# Swaps in a minibinder against a Sphingomonas VapC toxin

An arginine, set in a helix near a tyrosine and a phenylalanine, brings a positive charge to this site on a VapC family toxin from Sphingomonas, part of a type II toxin-antitoxin system. A 63-residue minibinder faces the site with its second and third helices. All structures and binding outcomes here come from computation, and none has been measured experimentally.

Target: MSYVLDASALIALALGEPGSGVVARFAQHTLISTVNVSEFLQRLRDYGIPEEQALYQISRFEIDIVPFDLEQAQLAAKLRSTTKHLGLSLGDRACLSLAVARGRHVLTADQRMAQAEIEIDIRMIR

Starting binder: MEKKLKLLTEEHKEEVKEQYEKGEEIIENGNFTKKQKEMIERFFFFYILFFIFLSKKEKEEKK

Predicted starting complex, target first:
């Protein structure tokens, strides 16, 4: 079974942060929401890394980019009520909605994500 | 760098060389802070390490 990544996991992979090895081990055929790709591109742009290079890396890791669609938007809205106390962003809930929609577990570096009480498992990479 | 190239399959060697040169070009053509240069270098360095990992995995799978 492959995982869904959030932006924190992808950033850890791209920049060799703690836990990057866990992400690298499972990277092939993982999924990531286009919302989280946007967050990833923004963070790398702040560091001076061009969008073209960031997208190329995603493709070479064989990570599947999944568009955020209406079904996921509905799931993300529902998840807000049960994750409100954690302060999760729309990007965080987009990641969770993809995981729920596809029956996949999540890899994250965000401890608040791992505290979400939902029907999928959320695994910390560090 | 040259020692790490020996660990790569031939296909991965060409890509790694291209990406290494791209990283140098980006730094050379931009007006980046010291921190930004460090992060750009880190990005390309770990990208190369990933291809070493992939090459090793491919060699193991051929046994």
């Amino acid at each position: 079974m492959s995982y869904v990544l959030d932006a924190s996991a992808l950033i850890a992979l791209a920049l060799g942060e703690p836990g990057s090895g866990v992400v690298a081990r499972f990277a092939q055929h993982t999924l990531i929401s286009t919302v989280n790709v946007s967050e990833f591109l923004q963070r790398l742009r702040d560091y001076g890394i061009p969008e073209e290079q960031a997208l190329y890396q995603i493709s070479r890791f064989e990570i599947d980019i999944v568009p955020f669609d209406l079904e996921q938007a509905q799931l993300a809205a529902k998840l807000r009520s049960t994750t409100k106390h954690l302060g999760l962003s729309l990007g965080d809930r987009a990641c969770l909605s993809l995981a729920v929609a596809r029956g996949r577990h999540v890899l994250t570096a965000d401890q608040r994500m791992a505290q979400a009480e939902i029907e999928i498992d959320i695994r910390m990479i560090r | 760098m040259e020692k790490k190239l020996k660990l790569l399959t031939e296909e991965h060697k060409e890509e790694v060389k291209e990406q290494y040169e791209k990283g140098e070009e980006i730094i050379e053509n931009g007006n980046f802070t010291k921190k930004q240069k460090e992060m750009i270098e880190r990005f390309f360095f770990f990208y190369i390490l990933f291809f070493i990992f992939l090459s090793k995995k491919e060699k193991e799978e051929k046994k």

Each candidate is made from, and compared with, the baseline, the best design up to that point. Residues belong to the binder unless assigned to the target.

## The aromatic face of helix 3

The first candidate swaps phenylalanine 44 to leucine, replacing a ring that lies against target Gln53. Predicted target engagement is greatly reduced, and the baseline stands. No reliable pose emerges, suggesting that leucine cannot supply the flat surface this position needs.

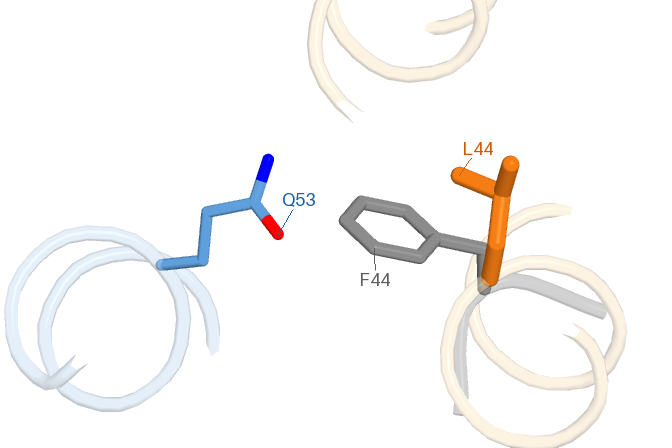
Phenylalanine 44 to leucine beside target Gln53, with the old side chain gray, the new one orange and target residues blue. Throughout, dashed lines are the polar contacts of just the one model drawn; some don't hold up in repeat predictions, and the text doesn't count them.

The next candidate combines glutamate 15 to aspartate, phenylalanine 50 to tyrosine and phenylalanine 53 to tyrosine. Glu15 hydrogen-bonds to target Tyr56 and forms a salt bridge with target Arg60. Phe50 meets target Ala24 and Phe61, while Phe53 grazes target Ala24 and Arg25. For predicted binding, the set is highly beneficial, and all three swaps enter the baseline. The new residues keep essentially the same partners, and Tyr47 trades contact with target Tyr56 for a hydrogen bond to target Arg60. That bond may help, but no single swap can take the credit.

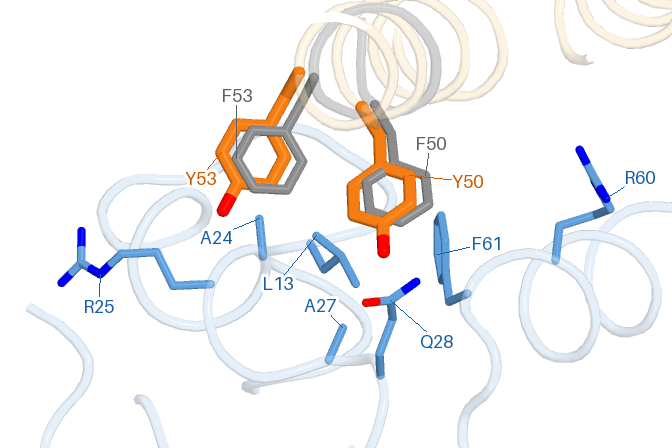
Phenylalanines 50 and 53 to tyrosine, near target Ala24, Arg25 and Phe61.

Another candidate joins phenylalanine 32 to glutamine, tyrosine 47 to histidine and tyrosine 53 to arginine. Loop residue Phe32 covers target Gly48, Tyr47 lies along target Gln57 and Arg60, and Tyr53 skims target Ala24 and Arg25. The model indicates a much worse binder, so the baseline stays. Gln32 and Arg53 find no stable partner, while His47 leaves target Arg60 to hydrogen-bond with target Gln57 and the Leu13 backbone. Any of these changes could contribute.

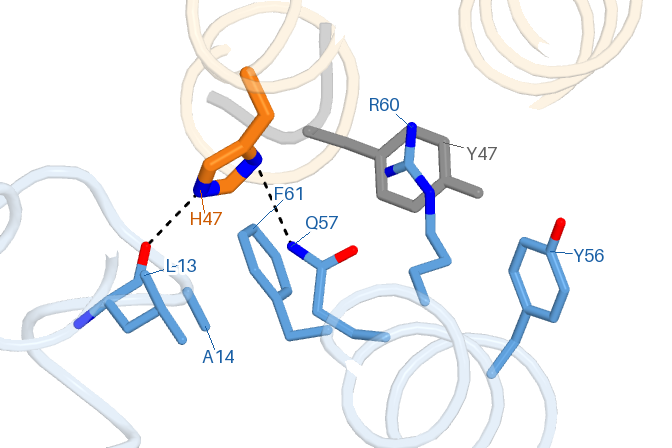
Tyrosine 47 to histidine among target Leu13, Gln57, Arg60 and Phe61.

Swapping only tyrosine 47 to tryptophan replaces the ring that hydrogen-bonds to target Arg60. Predicted binding is much weaker, and tyrosine stays. Trp47 spreads over target Tyr56, Gln57, Arg60 and Phe61 without that bond. Asp15 loses its bond to target Tyr56, and Met39 and Phe43 leave target Leu15, so the larger ring probably disturbs the surrounding fit.

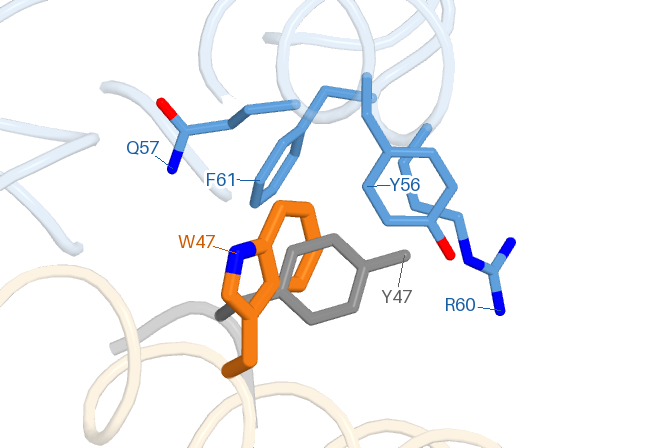
Tyrosine 47 to tryptophan beside target Tyr56, Gln57, Arg60 and Phe61.

## Helix 2 and the connecting loop

Glutamine 19 to histidine alters a helix 2 residue resting on target Tyr56. Modelled engagement falls sharply, and the swap is dropped. The candidate has no dependable pose, perhaps because a rigid ring fits poorly where a flexible amide sat.

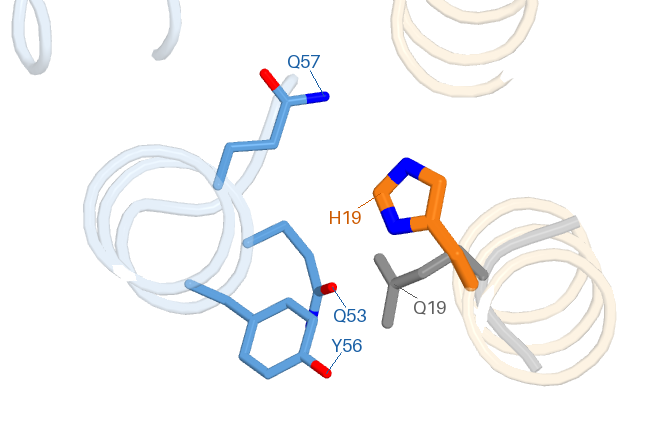
Glutamine 19 to histidine, overlaid on the earlier design's pose, near target Gln53, Tyr56 and Gln57.

Phenylalanine 32 to histidine changes the loop ring over target Gly48. The swap is beneficial for predicted binding and joins the baseline. His32 only brushes that glycine, so contacts do not explain the gain. A more polar ring may suit this peripheral position.

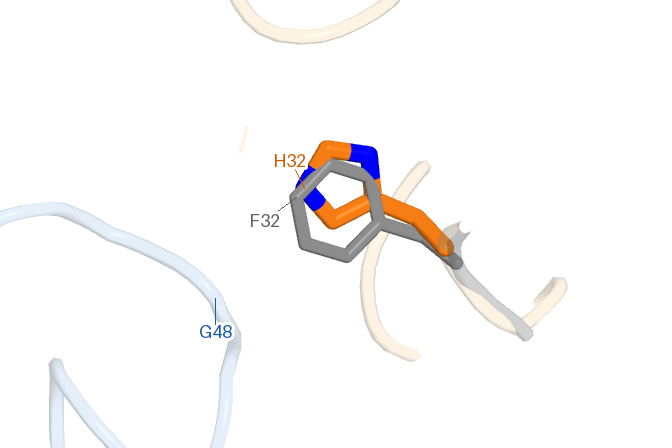
Phenylalanine 32 to histidine beside target Gly48.

## The central contacts and their surroundings

Tyrosine 47 to valine removes a ring that now touches target Gln57, Arg60 and Phe61. This is probably a worse binder by prediction, and it is set aside. Val47 touches target Gln57 and bonds to target Arg60 only through its own backbone. Tyr50 shifts toward target Leu13, and Asp15 loses both polar links. Valine seems too short to maintain this arrangement.

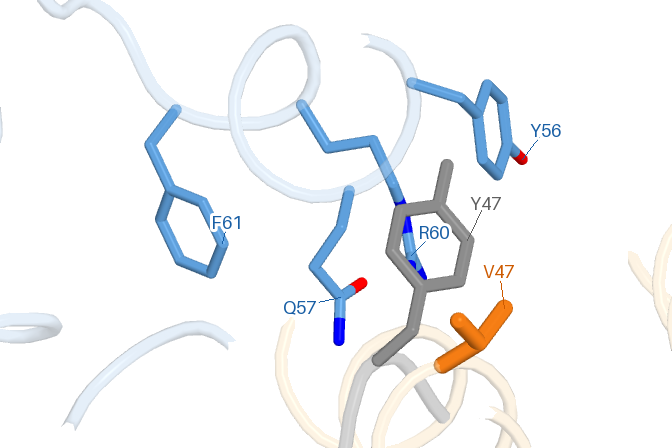
Tyrosine 47 to valine near target Gln57, Arg60 and Phe61.

The next candidate carries aspartate 15 to tyrosine, isoleucine 26 to glutamate and phenylalanine 43 to tyrosine. Asp15 links target Tyr56 and Arg60, and Ile26 rests on target Pro50. Phe43 nestles among target Ala14, Leu15, Leu44, Ile49, Gln53, Ala54 and Gln57. Computed binding is far weaker, and none of the swaps is kept. No credible pose remains. Removing the acid, placing a charge against proline or burying a hydroxyl could each be responsible.

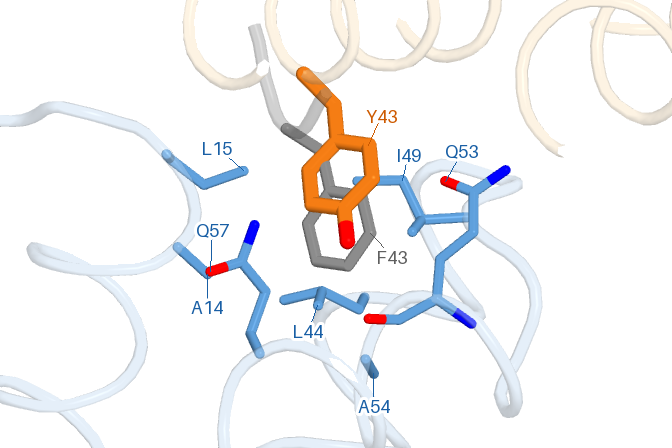
Phenylalanine 43 to tyrosine among target Ala14, Leu15, Leu44, Ile49 and Gln57.

Lysine 34 to glutamate reverses a helix 3 charge that has no lasting target contact. Predicted engagement is comparable to the baseline, which is retained. Glu34 also lacks a partner, which likely explains the indifference.

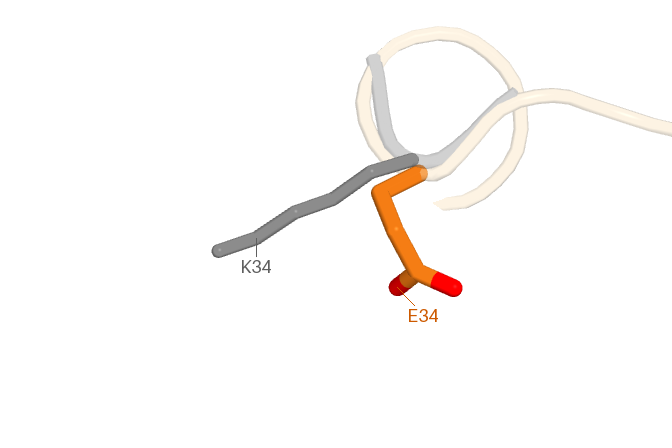
Lysine 34 to glutamate, with no target residue close enough to show.

Tyrosine 47 to methionine puts a flexible chain in place of the ring on target Gln57, Arg60 and Phe61. For modelled binding the swap is detrimental, and tyrosine remains. Met47 reaches the same residues but makes no hydrogen bond to target Arg60. As with tryptophan and valine, Asp15 loses its bond to target Tyr56, suggesting that Tyr47 helps position its neighbours.

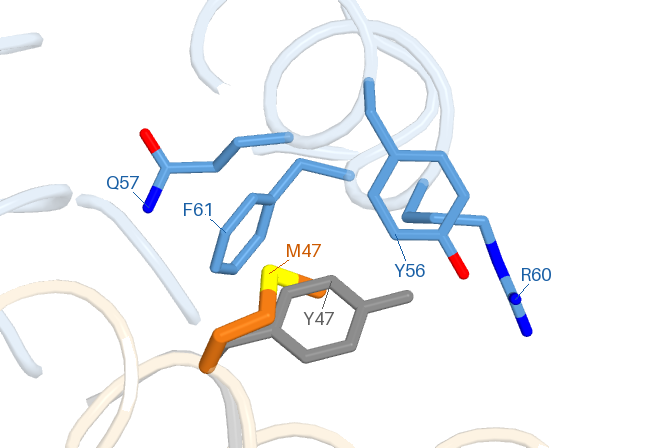
Tyrosine 47 to methionine against target Gln57, Arg60 and Phe61.

## The flanks and the helix 3 tail

Lysine 22 to isoleucine changes a helix 2 residue leaning on target Gln53. The prediction is a probably neutral change, and the baseline holds. Ile22 keeps the contact, which seems to need a carbon chain more than a charge.

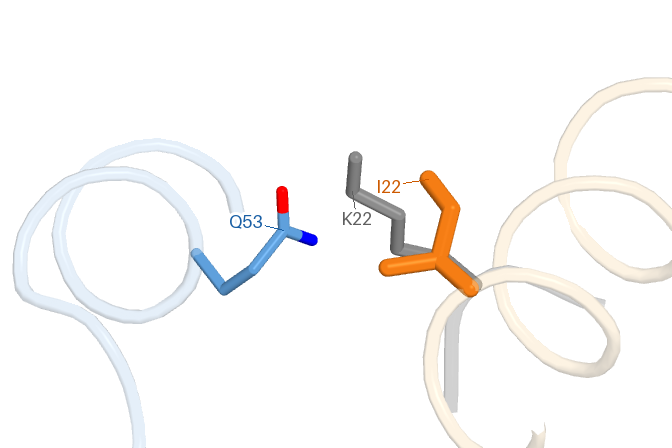
Lysine 22 to isoleucine beside target Gln53.

Lysine 59 to arginine lies late in helix 3, without a steady target partner. Expected binding is about the same, and lysine stays. Arg59 preserves the charge and likewise makes no lasting contact.

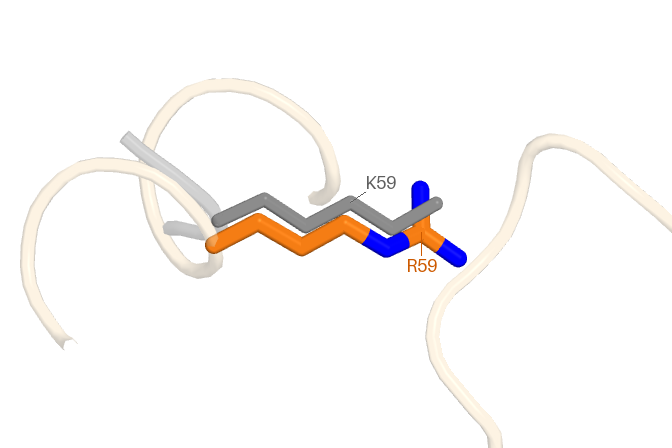
Lysine 59 to arginine, with no target residue near enough to draw.

One candidate groups phenylalanine 44 to tyrosine, phenylalanine 46 to asparagine and lysine 62 to alanine. Phe44 touches target Gln53, Phe46 covers target Leu15 and Gly16, and Lys62 has no regular partner. Computed engagement is comparable, and the set is not adopted. Tyr44 adds a hydrogen bond to target Gln53 and, unlike leucine, keeps a ring there. Asn46 bonds to the target's Leu13 backbone and touches its Ala14 and Leu15, while Ala62 stays free. The new bonds may offset the lost ring at 46.

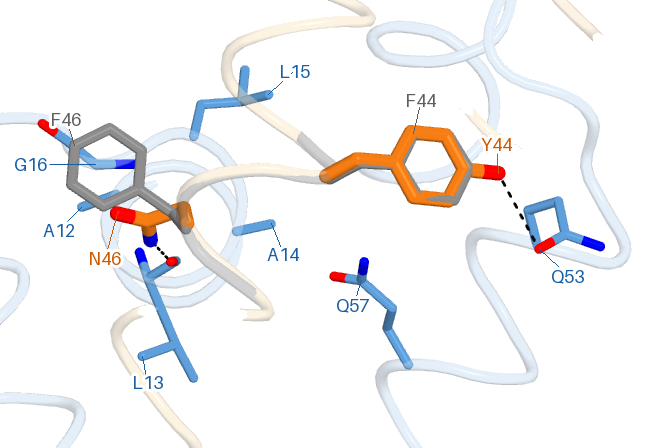
Phenylalanine 44 to tyrosine and phenylalanine 46 to asparagine, near target Leu13, Ala14, Leu15 and Gln53.

## Along the binding face

Glutamine 36 to glutamate accompanies phenylalanine 43 to tyrosine and tyrosine 47 to glycine. Gln36 bonds to the target's Asp46 backbone and touches the target's own Tyr47. Phe43 fills the largely nonpolar pocket, and binder Tyr47 holds target Arg60. For predicted binding the combination is severely detrimental, and it is discarded. No trustworthy pose appears. Glutamate lacks the amide's hydrogen-bond donor, tyrosine adds a hydroxyl to the pocket, and glycine removes a side chain while loosening the helix, but their effects cannot be separated.

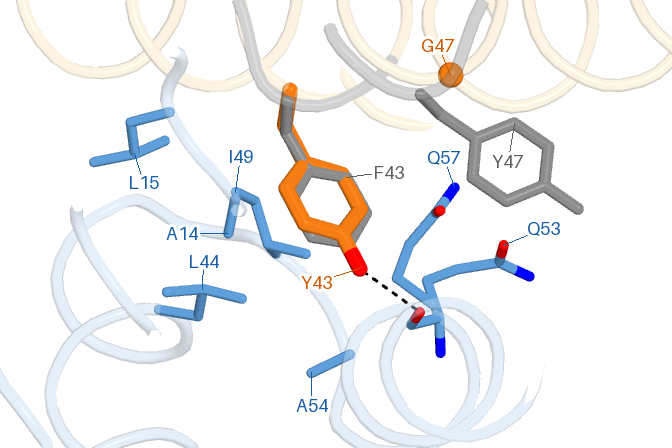
Phenylalanine 43 to tyrosine and tyrosine 47 to glycine, with target Leu15, Leu44, Ile49 and Gln57.

Tyrosine 50 to lysine replaces the ring against target Ala24 and Phe61. The model points to a far worse binder, leaving the baseline intact. Lys50 hydrogen-bonds to target Gln57 and the Ala14 backbone, but Phe46 loses target Leu15 and Gly16, and Arg42 loses its bond to the target's Leu15 backbone. The new bonds apparently cannot replace aromatic packing.

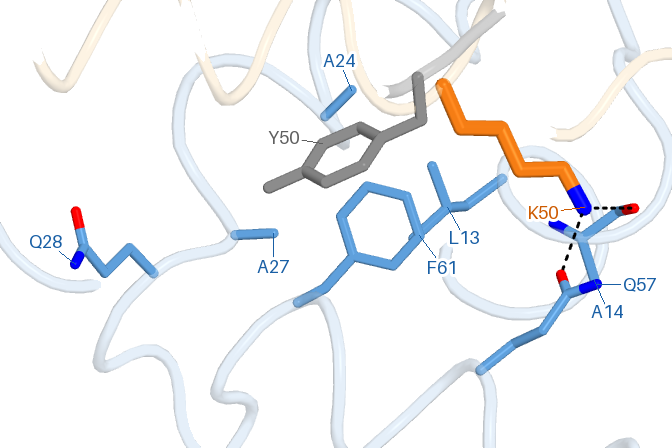
Tyrosine 50 to lysine near target Ala14, Ala24, Gln57 and Phe61.

Aspartate 15 to tryptophan removes the acid linking target Tyr56 and Arg60. Predicted binding is much weaker, so aspartate stays. Trp15 makes no stable contact, Gln19 leaves target Tyr56, and Tyr47 loses its bond to target Arg60. The acid probably anchors this whole polar cluster.

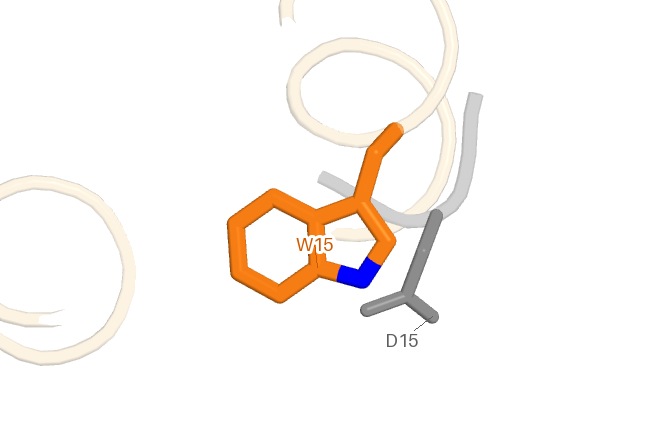
Aspartate 15 to tryptophan, with the old binder overlaid on the new pose and no target residue close enough to draw.

Arginine 42 to valine replaces a side chain that hydrogen-bonds to the target backbone at Leu15 and Gly16. Modelled engagement is comparable, and the baseline is unchanged. Val42 sits against target Leu15, so nonpolar contact may compensate for the lost bonds.

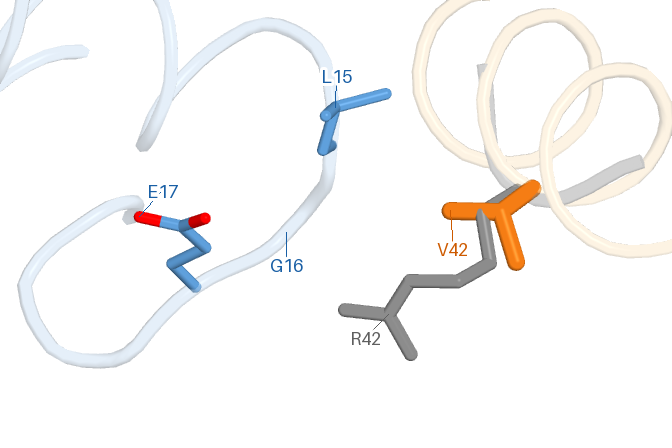
Arginine 42 to valine beside target Leu15, Gly16 and Glu17.

## The resulting interface

The best design carries Asp15, His32, Tyr50 and Tyr53. It is predicted to bind far better than the starting binder, with a confidently modelled interface.

Final binder: MEKKLKLLTEEHKEDVKEQYEKGEEIIENGNHTKKQKEMIERFFFFYILYFIYLSKKEKEEKK

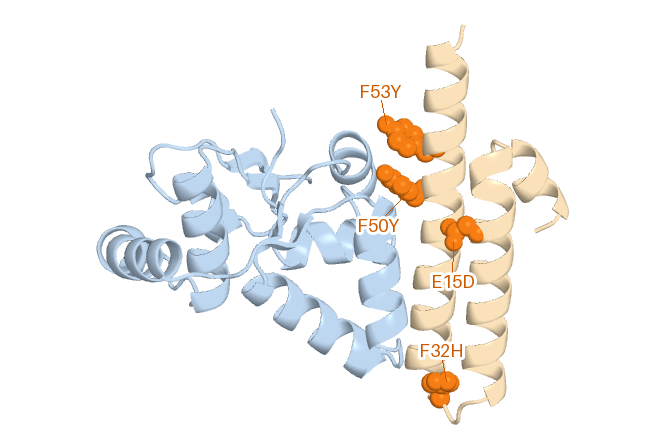
The final complex, with the target pale blue, the binder pale orange and side chains that differ from the start as orange spheres.

The predictions favor an acid at binder position 15, linking target Tyr56 and Arg60, supported by glutamine at 19 and tyrosine at 47. Larger, smaller and nonpolar replacements at 47 all fare worse in the models. They also favor aromatic rings at 44, against target Gln53, and at 50, against target Ala24 and Phe61, with histidine at 32 in the loop. Phe43 fills the pocket by target Leu15, Leu44 and Ile49 and seems worth keeping, although it is only varied alongside other swaps.

Positions 22, 34, 42 and 59 tolerate the swaps tried. The predictions argue against a bulky ring at 15, histidine at 19, leucine at 44, and lysine at 50, even though that lysine brings new hydrogen bonds.